Minibinder design against a Myxococcota Roadblock/LC7 domain protein

The binder covered an exposed strand edge of this Roadblock/LC7 domain-containing protein, a hydrophobic patch beside it and a rim of charged side chains. All structures and changes in binding described here were computed by a model, and none was measured.

Target sequence: MKRIIQERRGKRSEECAMALRYQLEYSRERGRLDALVVADDGGLLVASAGAEGLCEELGAMAQAFGQTFIPPHDLPSLEGGEIAIRPLRICGEQFYLASLGGGVARDAILERTKLGIKRILDTN

Starting binder, 67 residues: LLEEIRRQVTIEIRDNEEKGERLVRFTFKPLGVSVSIEDSIPDFPDVAELAEKFVLFVRSQLERRAQ

In silico complex, binder last:
């Protein structure tokens, strides 16, 4: 029973990835962020919004801060911007929500985004 | 160089008792760069370890700009 339920949710993983992308694009626009990503514990992007190169490096930064391994990274100049990292644990899996840039609305947007991600990934 | 970077790093820690969450922000003013991490207090990593990761990140940024 559990495995059938997990497989059913796994079969919808492509729909979840699309829903995540829509959530991140909306949040990125509302927060005026340069980039916004959801990455797994290996630094692989599950979903992203923003320029591809920025998102890939942002995912690697989130993994580096969340893990003991610190690979060298080259990021574009942040020009006084901020990287914000929020580890997420959903159904026993480790993810990272990470953003680059933004202003006063960033933290509120990240909180709403976190709730949206949890709803998309955890249909329980 | 690392000691000079460490001397210029600012660390801000804010706890939200109602949510049980901690936010830590590291800033290196000479480059205007910051990284913040927010997570539940019981799961929050060792702040000193995070600070060293930030110092190494700043060194990487300084070396990139020198080239």
């Amino acid at each position: 029973m559990k495995r059938i339920i997990q497989e059913r949710r796994g079969k919808r993983s492509e729909e979840c990835a699309m829903a995540l992308r829509y959530q991140l694009e909306y949040s990125r626009e509302r927060g005026r962020l340069d980039a916004l990503v959801v990455a797994d514990d290996g630094g692989l992007l599950v979903a992203s919004a923003g320029a591809e190169g920025l998102c890939e490096e942002l995912g690697a930064m989130a993994q580096a801060f969340g893990q003991t391994f610190i690979p060298p990274h080259d990021l574009p100049s942040l020009e006084g911007g901020e990287i914000a990292i929020r580890p997420l644990r959903i159904c026993g899996e480790q993810f990272y929500l990470a953003s680059l840039g933004g202003g006063v609305a960033r933290d509120a947007i990240l909180e709403r985004t976190k709730l949206g991600i949890k709803r998309i990934l955890d249909t329980n | 160089l690392l000691e000079e970077i460490r001397r210029q790093v600012t660390i801000e820690i804010r706890d939200n008792e109602e949510k049980g969450e901690r936010l830590v922000r590291f800033t290196f003013k000479p480059l205007g760069v910051s990284v913040s991490i927010e997570d539940s207090i019981p799961d929050f990593p060792d702040v000193a370890e995070l600070a060293e990761k930030f110092v190494l990140f700043v060194r990487s940024q300084l070396e990139r700009r020198a080239q």

In the starting complex, the binder's third strand paired with target I83 and I85, while its second helix lay over target M61, F65 and L75. Each variant was made from, and compared with, the best design so far, called the template. Mutations always refer to the binder.

Variant 1. R25W and K53R replaced an arginine salt-bridged to target E82 and a lysine that lay on target F65 and hydrogen-bonded to the backbone there. Predicted affinity fell sharply. The binder adopted another pose, with W25 on target P72 and L75 and R53 paired with target E57, suggesting that the lost polar contacts had helped position it.

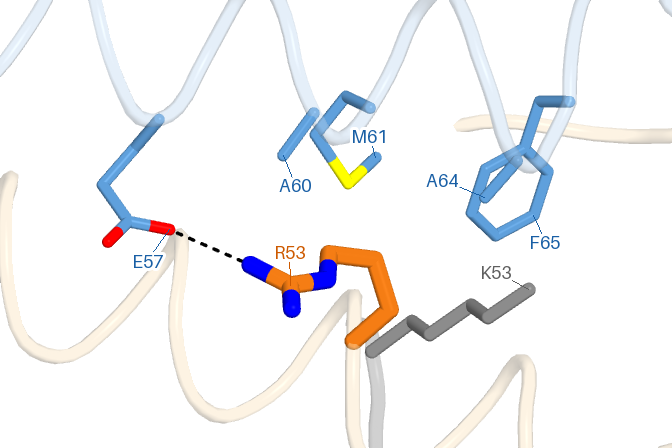
K53R near target E57, M61 and F65, with the old side chain gray, the new one orange and target residues blue. Dashes in these pictures mark polar contacts in a single prediction; only those that persist from model to model count as bonds in the text.

Variant 2. K53P altered the same lysine, and S60D a serine that grazed target H73. The variant came out behind in the prediction. P53 touched target F65 and T68, while D60 had no steady partner. Proline cannot donate the lysine's hydrogen bonds and may also have strained the helix.

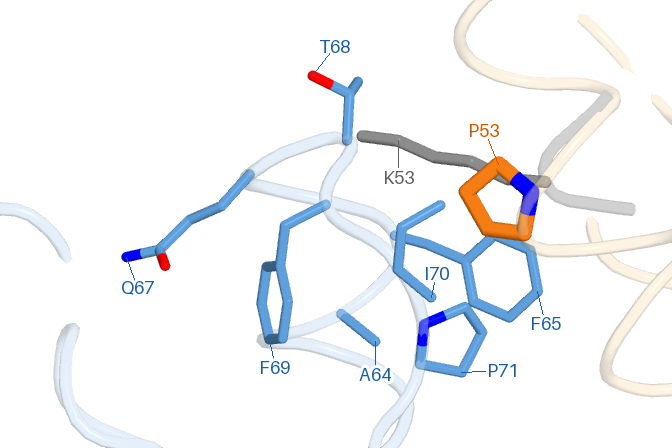
K53P near target F65, Q67 and T68.

Variant 3. K19E reversed a charge paired with target E111, and F54R replaced a ring resting on target F65. Predicted affinity was much lower. The pose shifted, E19 lost contact and R54 moved against target F69. Losing either the salt bridge or the aromatic packing could have been responsible.

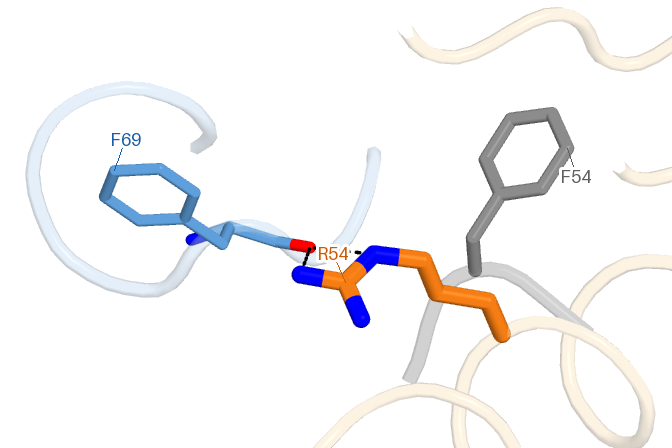
F54R beside target F69.

Variant 4. R25F and K53L put hydrophobic residues in place of the partners of target E82 and the backbone around target F65. Predicted affinity dropped steeply. The model could not place the binder reliably, so any explanation was tentative, though neither replacement could make the original polar contacts.

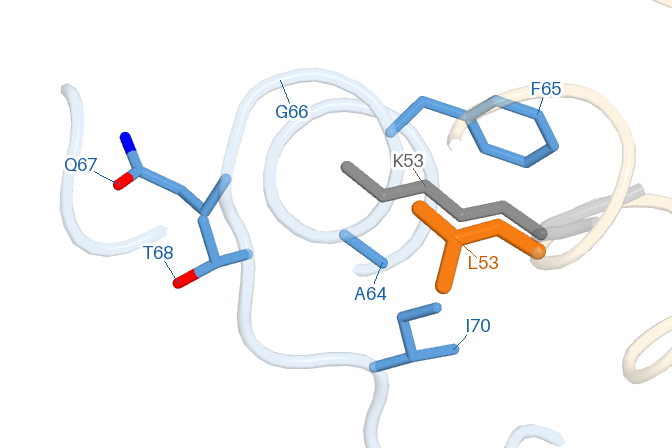
K53L superposed on the template's pose, near target A64, F65 and Q67.

Variant 5. L50F and F54L changed two residues lying on target F65, and R64D replaced an arginine touching target D74 and the L75 backbone. The variant finished far behind in the prediction. F50 still met F65, but L54 hardly reached it and D64 sat near the acidic D74. Thinner packing and repulsion probably both contributed.

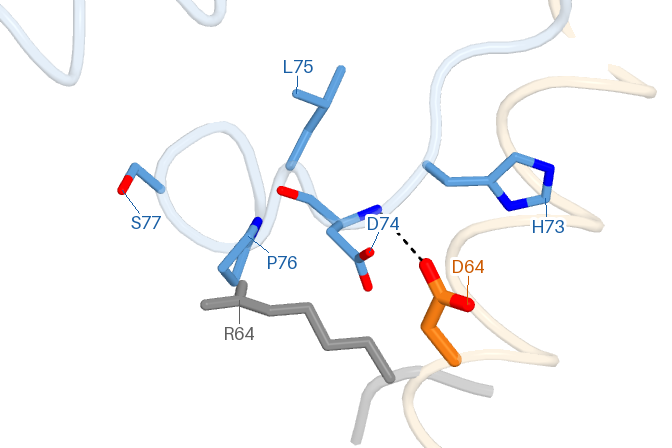
R64D near target D74, L75 and P76.

Variant 6. R25F removed the bridge to target E82, and D39S replaced an aspartate touching target P87 and paired with R89. Predicted affinity fell a long way. F25 only brushed target R106, S39 kept just the P87 contact, and binder D43 also lost its bridge to R89. The loss of several charge pairs was the likely cost.

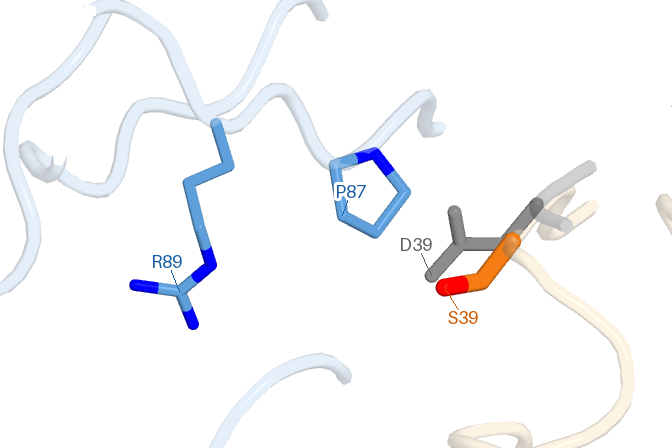
D39S beside target P87 and R89.

Variant 7. V35T changed a valine nestled against target F65 and I83, while F54L shrank another partner of F65. Predicted affinity was far lower, and no dependable pose emerged. A hydroxyl and a smaller side chain may have suited this hydrophobic patch poorly.

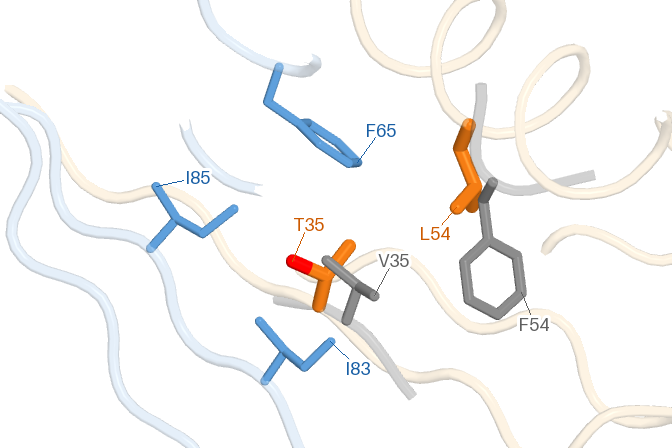
V35T and F54L near target F65, I83 and I85.

Variant 8. E21R replaced a glutamate paired with target K114, L31V a leucine skimming target G80, and R64K the arginine at target D74 and L75. Predicted affinity held about level, and the template stayed. R21 faced the like-charged K114, V31 made no steady contact, K64 brushed target S77, and binder K19 lost its bridge to target E111. These contacts did not explain the tolerance.

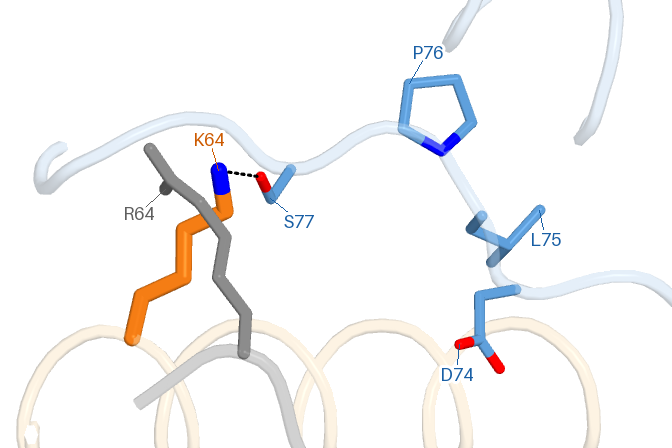
R64K near target D74, L75 and S77.

Variant 9. L1M and L23R changed two leucines without steady target contacts. Predicted affinity rose, and this became the template. R23 formed a salt bridge with target D107, despite lying near target R86. Since binder M1 remained out of contact, the bridge was the likelier cause, although it was not tested alone.

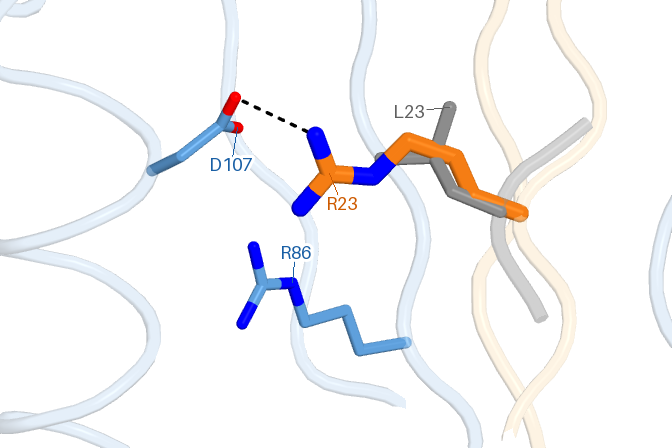
L23R near target R86 and D107.

Variant 10. S36E changed a serine whose backbone paired with target I83 and I85, and S60G one that grazed target P76. The variant came out ahead in the prediction, and both mutations were carried forward. E36 kept the strand pairing and reached target R106, though it also neared the acidic D107, while G60 only skimmed target H73. The added salt bridge plausibly helped.

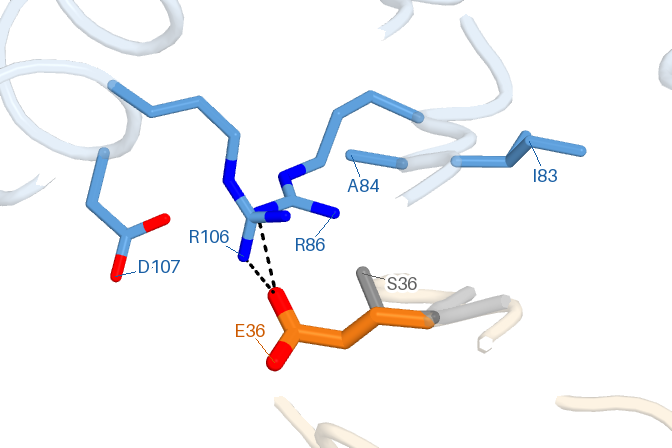
S36E near target I83, R86, R106 and D107.

Variant 11. D39I replaced the aspartate at target P87 and R89, and Q61W a glutamine hydrogen-bonded to the target L75 backbone. Predicted affinity was essentially unchanged, so neither was kept. W61 retained that bond and packed against target M61, L78 and E79, but binder I39 and D43 both lost hold of R89. A gain at one site may have offset a loss at the other.

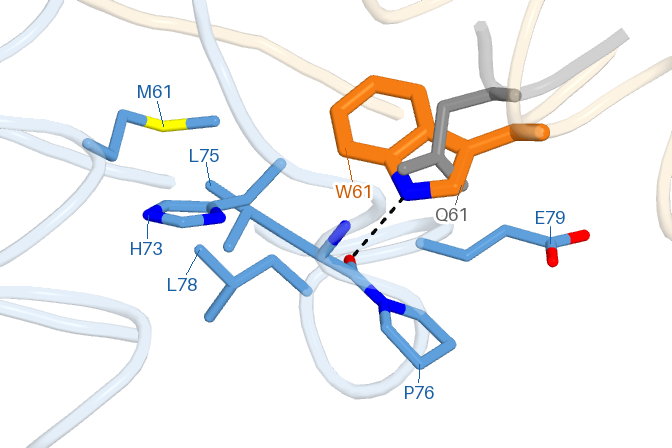
Q61W near target M61, L75, L78 and E79.

Variant 12. S34N changed a serine backbone-paired with target G81 and I83, and R64E an arginine now only grazing target D74 and P76. Predicted affinity fell heavily. N34 preserved the pairing and added a hydrogen bond to target E82, but E64 lay near D74. As with R64D, repulsion was a plausible cause.

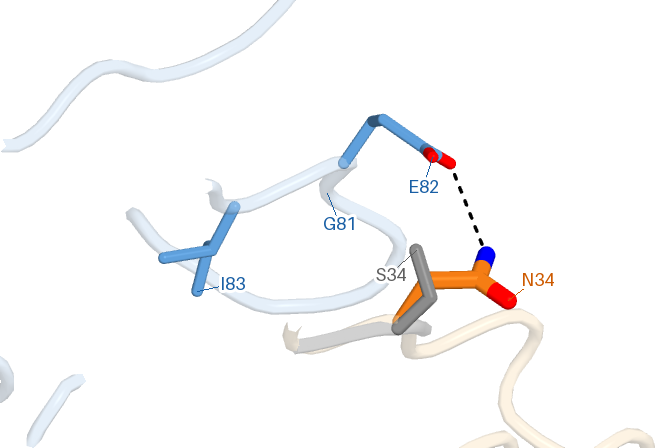
S34N beside target G81, E82 and I83.

Variant 13. Q61H and R64T replaced the glutamine bonded to target L75 and the arginine near target D74. Predicted affinity was lower. H61 touched target P76, L78 and E79 without that hydrogen bond, and T64 made only glancing contacts. Losing the bond or the positive charge may have outweighed the new packing.

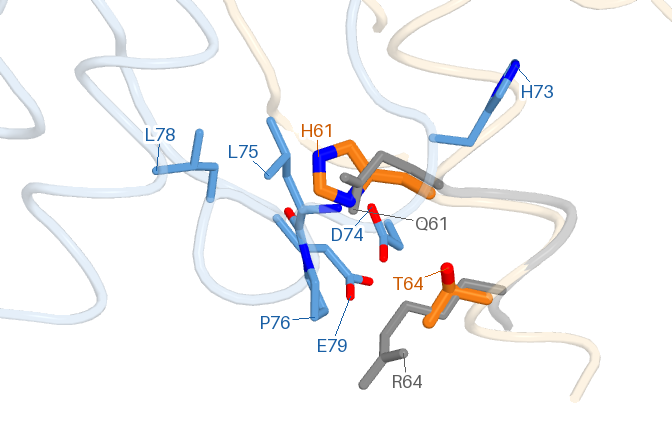
Q61H and R64T near target D74, L75, P76 and L78.

Variant 14. R23L and D39L replaced the partners of target D107 and R89, while G60S changed a glycine skimming target H73. The variant fell behind in the prediction. L23 just brushed target R86, and L39 and S60 had no steady contacts. A new bridge from binder E38 to target K114 apparently did not make up for the two lost.

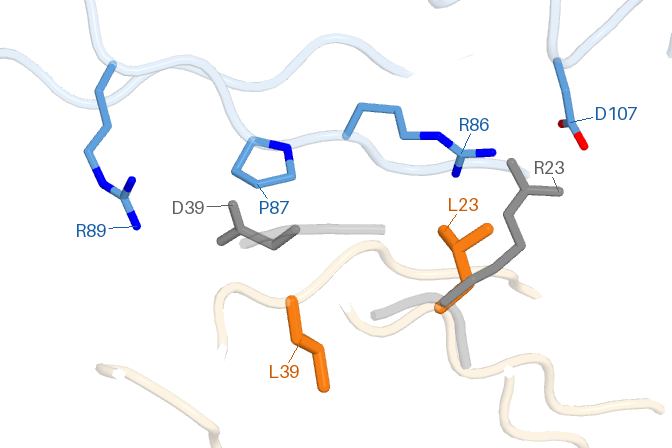
R23L and D39L near target R86, R89 and D107.

Variant 15. S34D changed the serine paired with target G81 and I83, and F57H a ring lying on target M61 and L75. Predicted affinity was much lower. D34 bridged to target R86 and R106, but its backbone now paired with I83 and I85. H57 lost L75, and binder F54 left target F65. The strand seemed to have slipped, disturbing the hydrophobic packing.

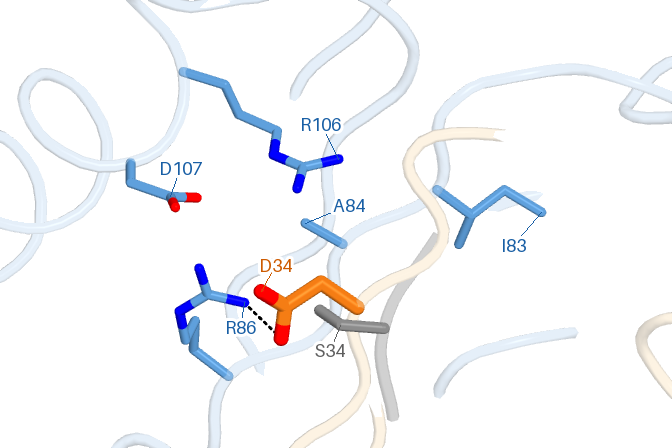
S34D near target I83, R86 and R106.

Variant 16. E38D shortened a glutamate salt-bridged to target R86, and R64K changed the arginine near target D74 and P76. Predicted affinity dropped sharply. K64 touched D74, but D38 lost the bridge and binder D39 lost its own to target R89. Because R64K had been tolerated in variant 8, the shorter acid was the stronger suspect.

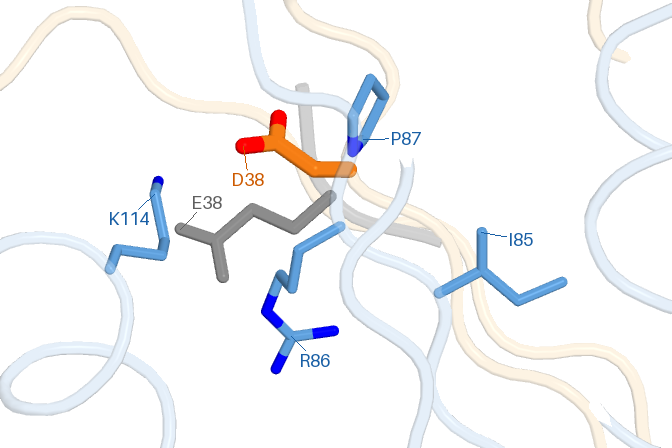
E38D near target I85, R86 and P87.

Variant 17. F54L replaced the ring on target F65, and R65W an arginine lightly touching target E79. The prediction put this variant far behind. L54 still contacted F65, while W65 only grazed target S77. Every replacement of F54 had accompanied a large predicted loss, suggesting that its ring mattered, although it was never mutated alone.

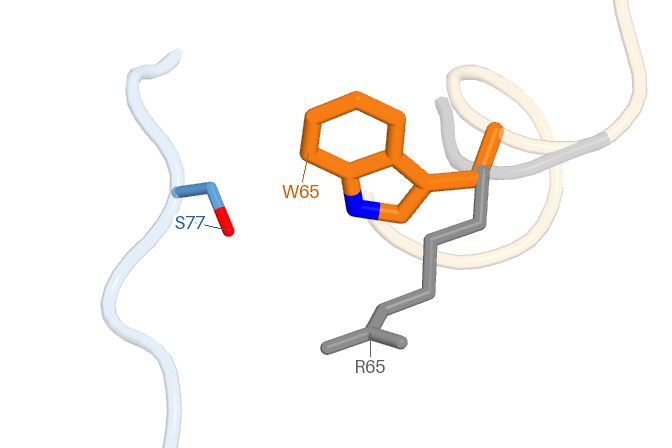
R65W beside target S77.

Variant 18. S40E changed a serine grazing target R89, F44L a residue without steady contact, and Q61W the glutamine bonded to target L75. Predicted affinity was higher, and all three were kept. W61 held that bond and packed against target M61, L78 and E79, while binder F26 and F57 gained contact with target F65. E40 and L44 added little contact. Unlike in variant 11, D39 remained, which may have let the tryptophan's packing pay off.

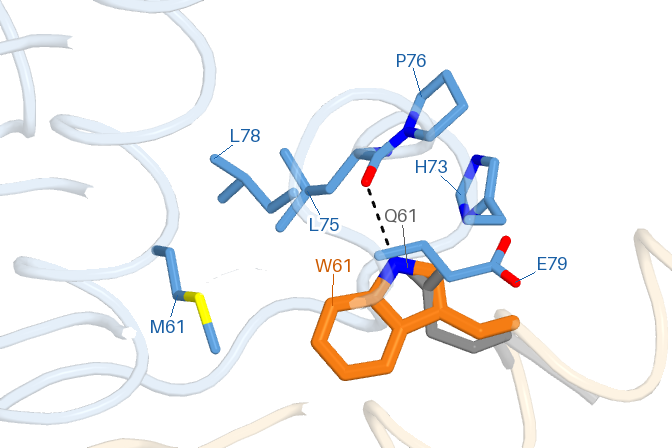
Q61W near target M61, L75, L78 and E79.

Variant 18 was the best design overall, with a confidently modelled interface and predicted affinity far above the start. It carried L1M, L23R, S36E, S40E, F44L, S60G and Q61W.

Final binder: MLEEIRRQVTIEIRDNEEKGERRVRFTFKPLGVSVEIEDEIPDLPDVAELAEKFVLFVRGWLERRAQ

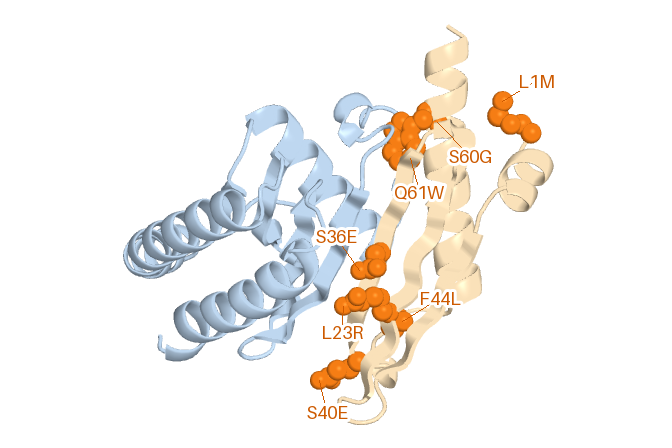
The final complex, with the target pale blue, the binder pale orange and side chains differing from the start as orange spheres.

The predictions favored a binder strand paired in register with target G81, I83 and I85, with hydrophobic V35 and I37 facing target F65. On the binder's helix, they favored L50 and aromatic F54 and F57 over the same patch, K53 bonding to the neighboring backbone, and W61 against target M61 and L78. Around the rim, the preferred charges were complementary: binder E36 and E38 at target R106 and R86, D39 and D43 at target R89, and R23 at target D107.

Since mutations always came in groups, individual effects remained inferences. The predictions argued against smaller or polar residues over target F65, hydrophobic replacements for binder R25, shortening binder E38, and an acid at binder position 64 beside target D74.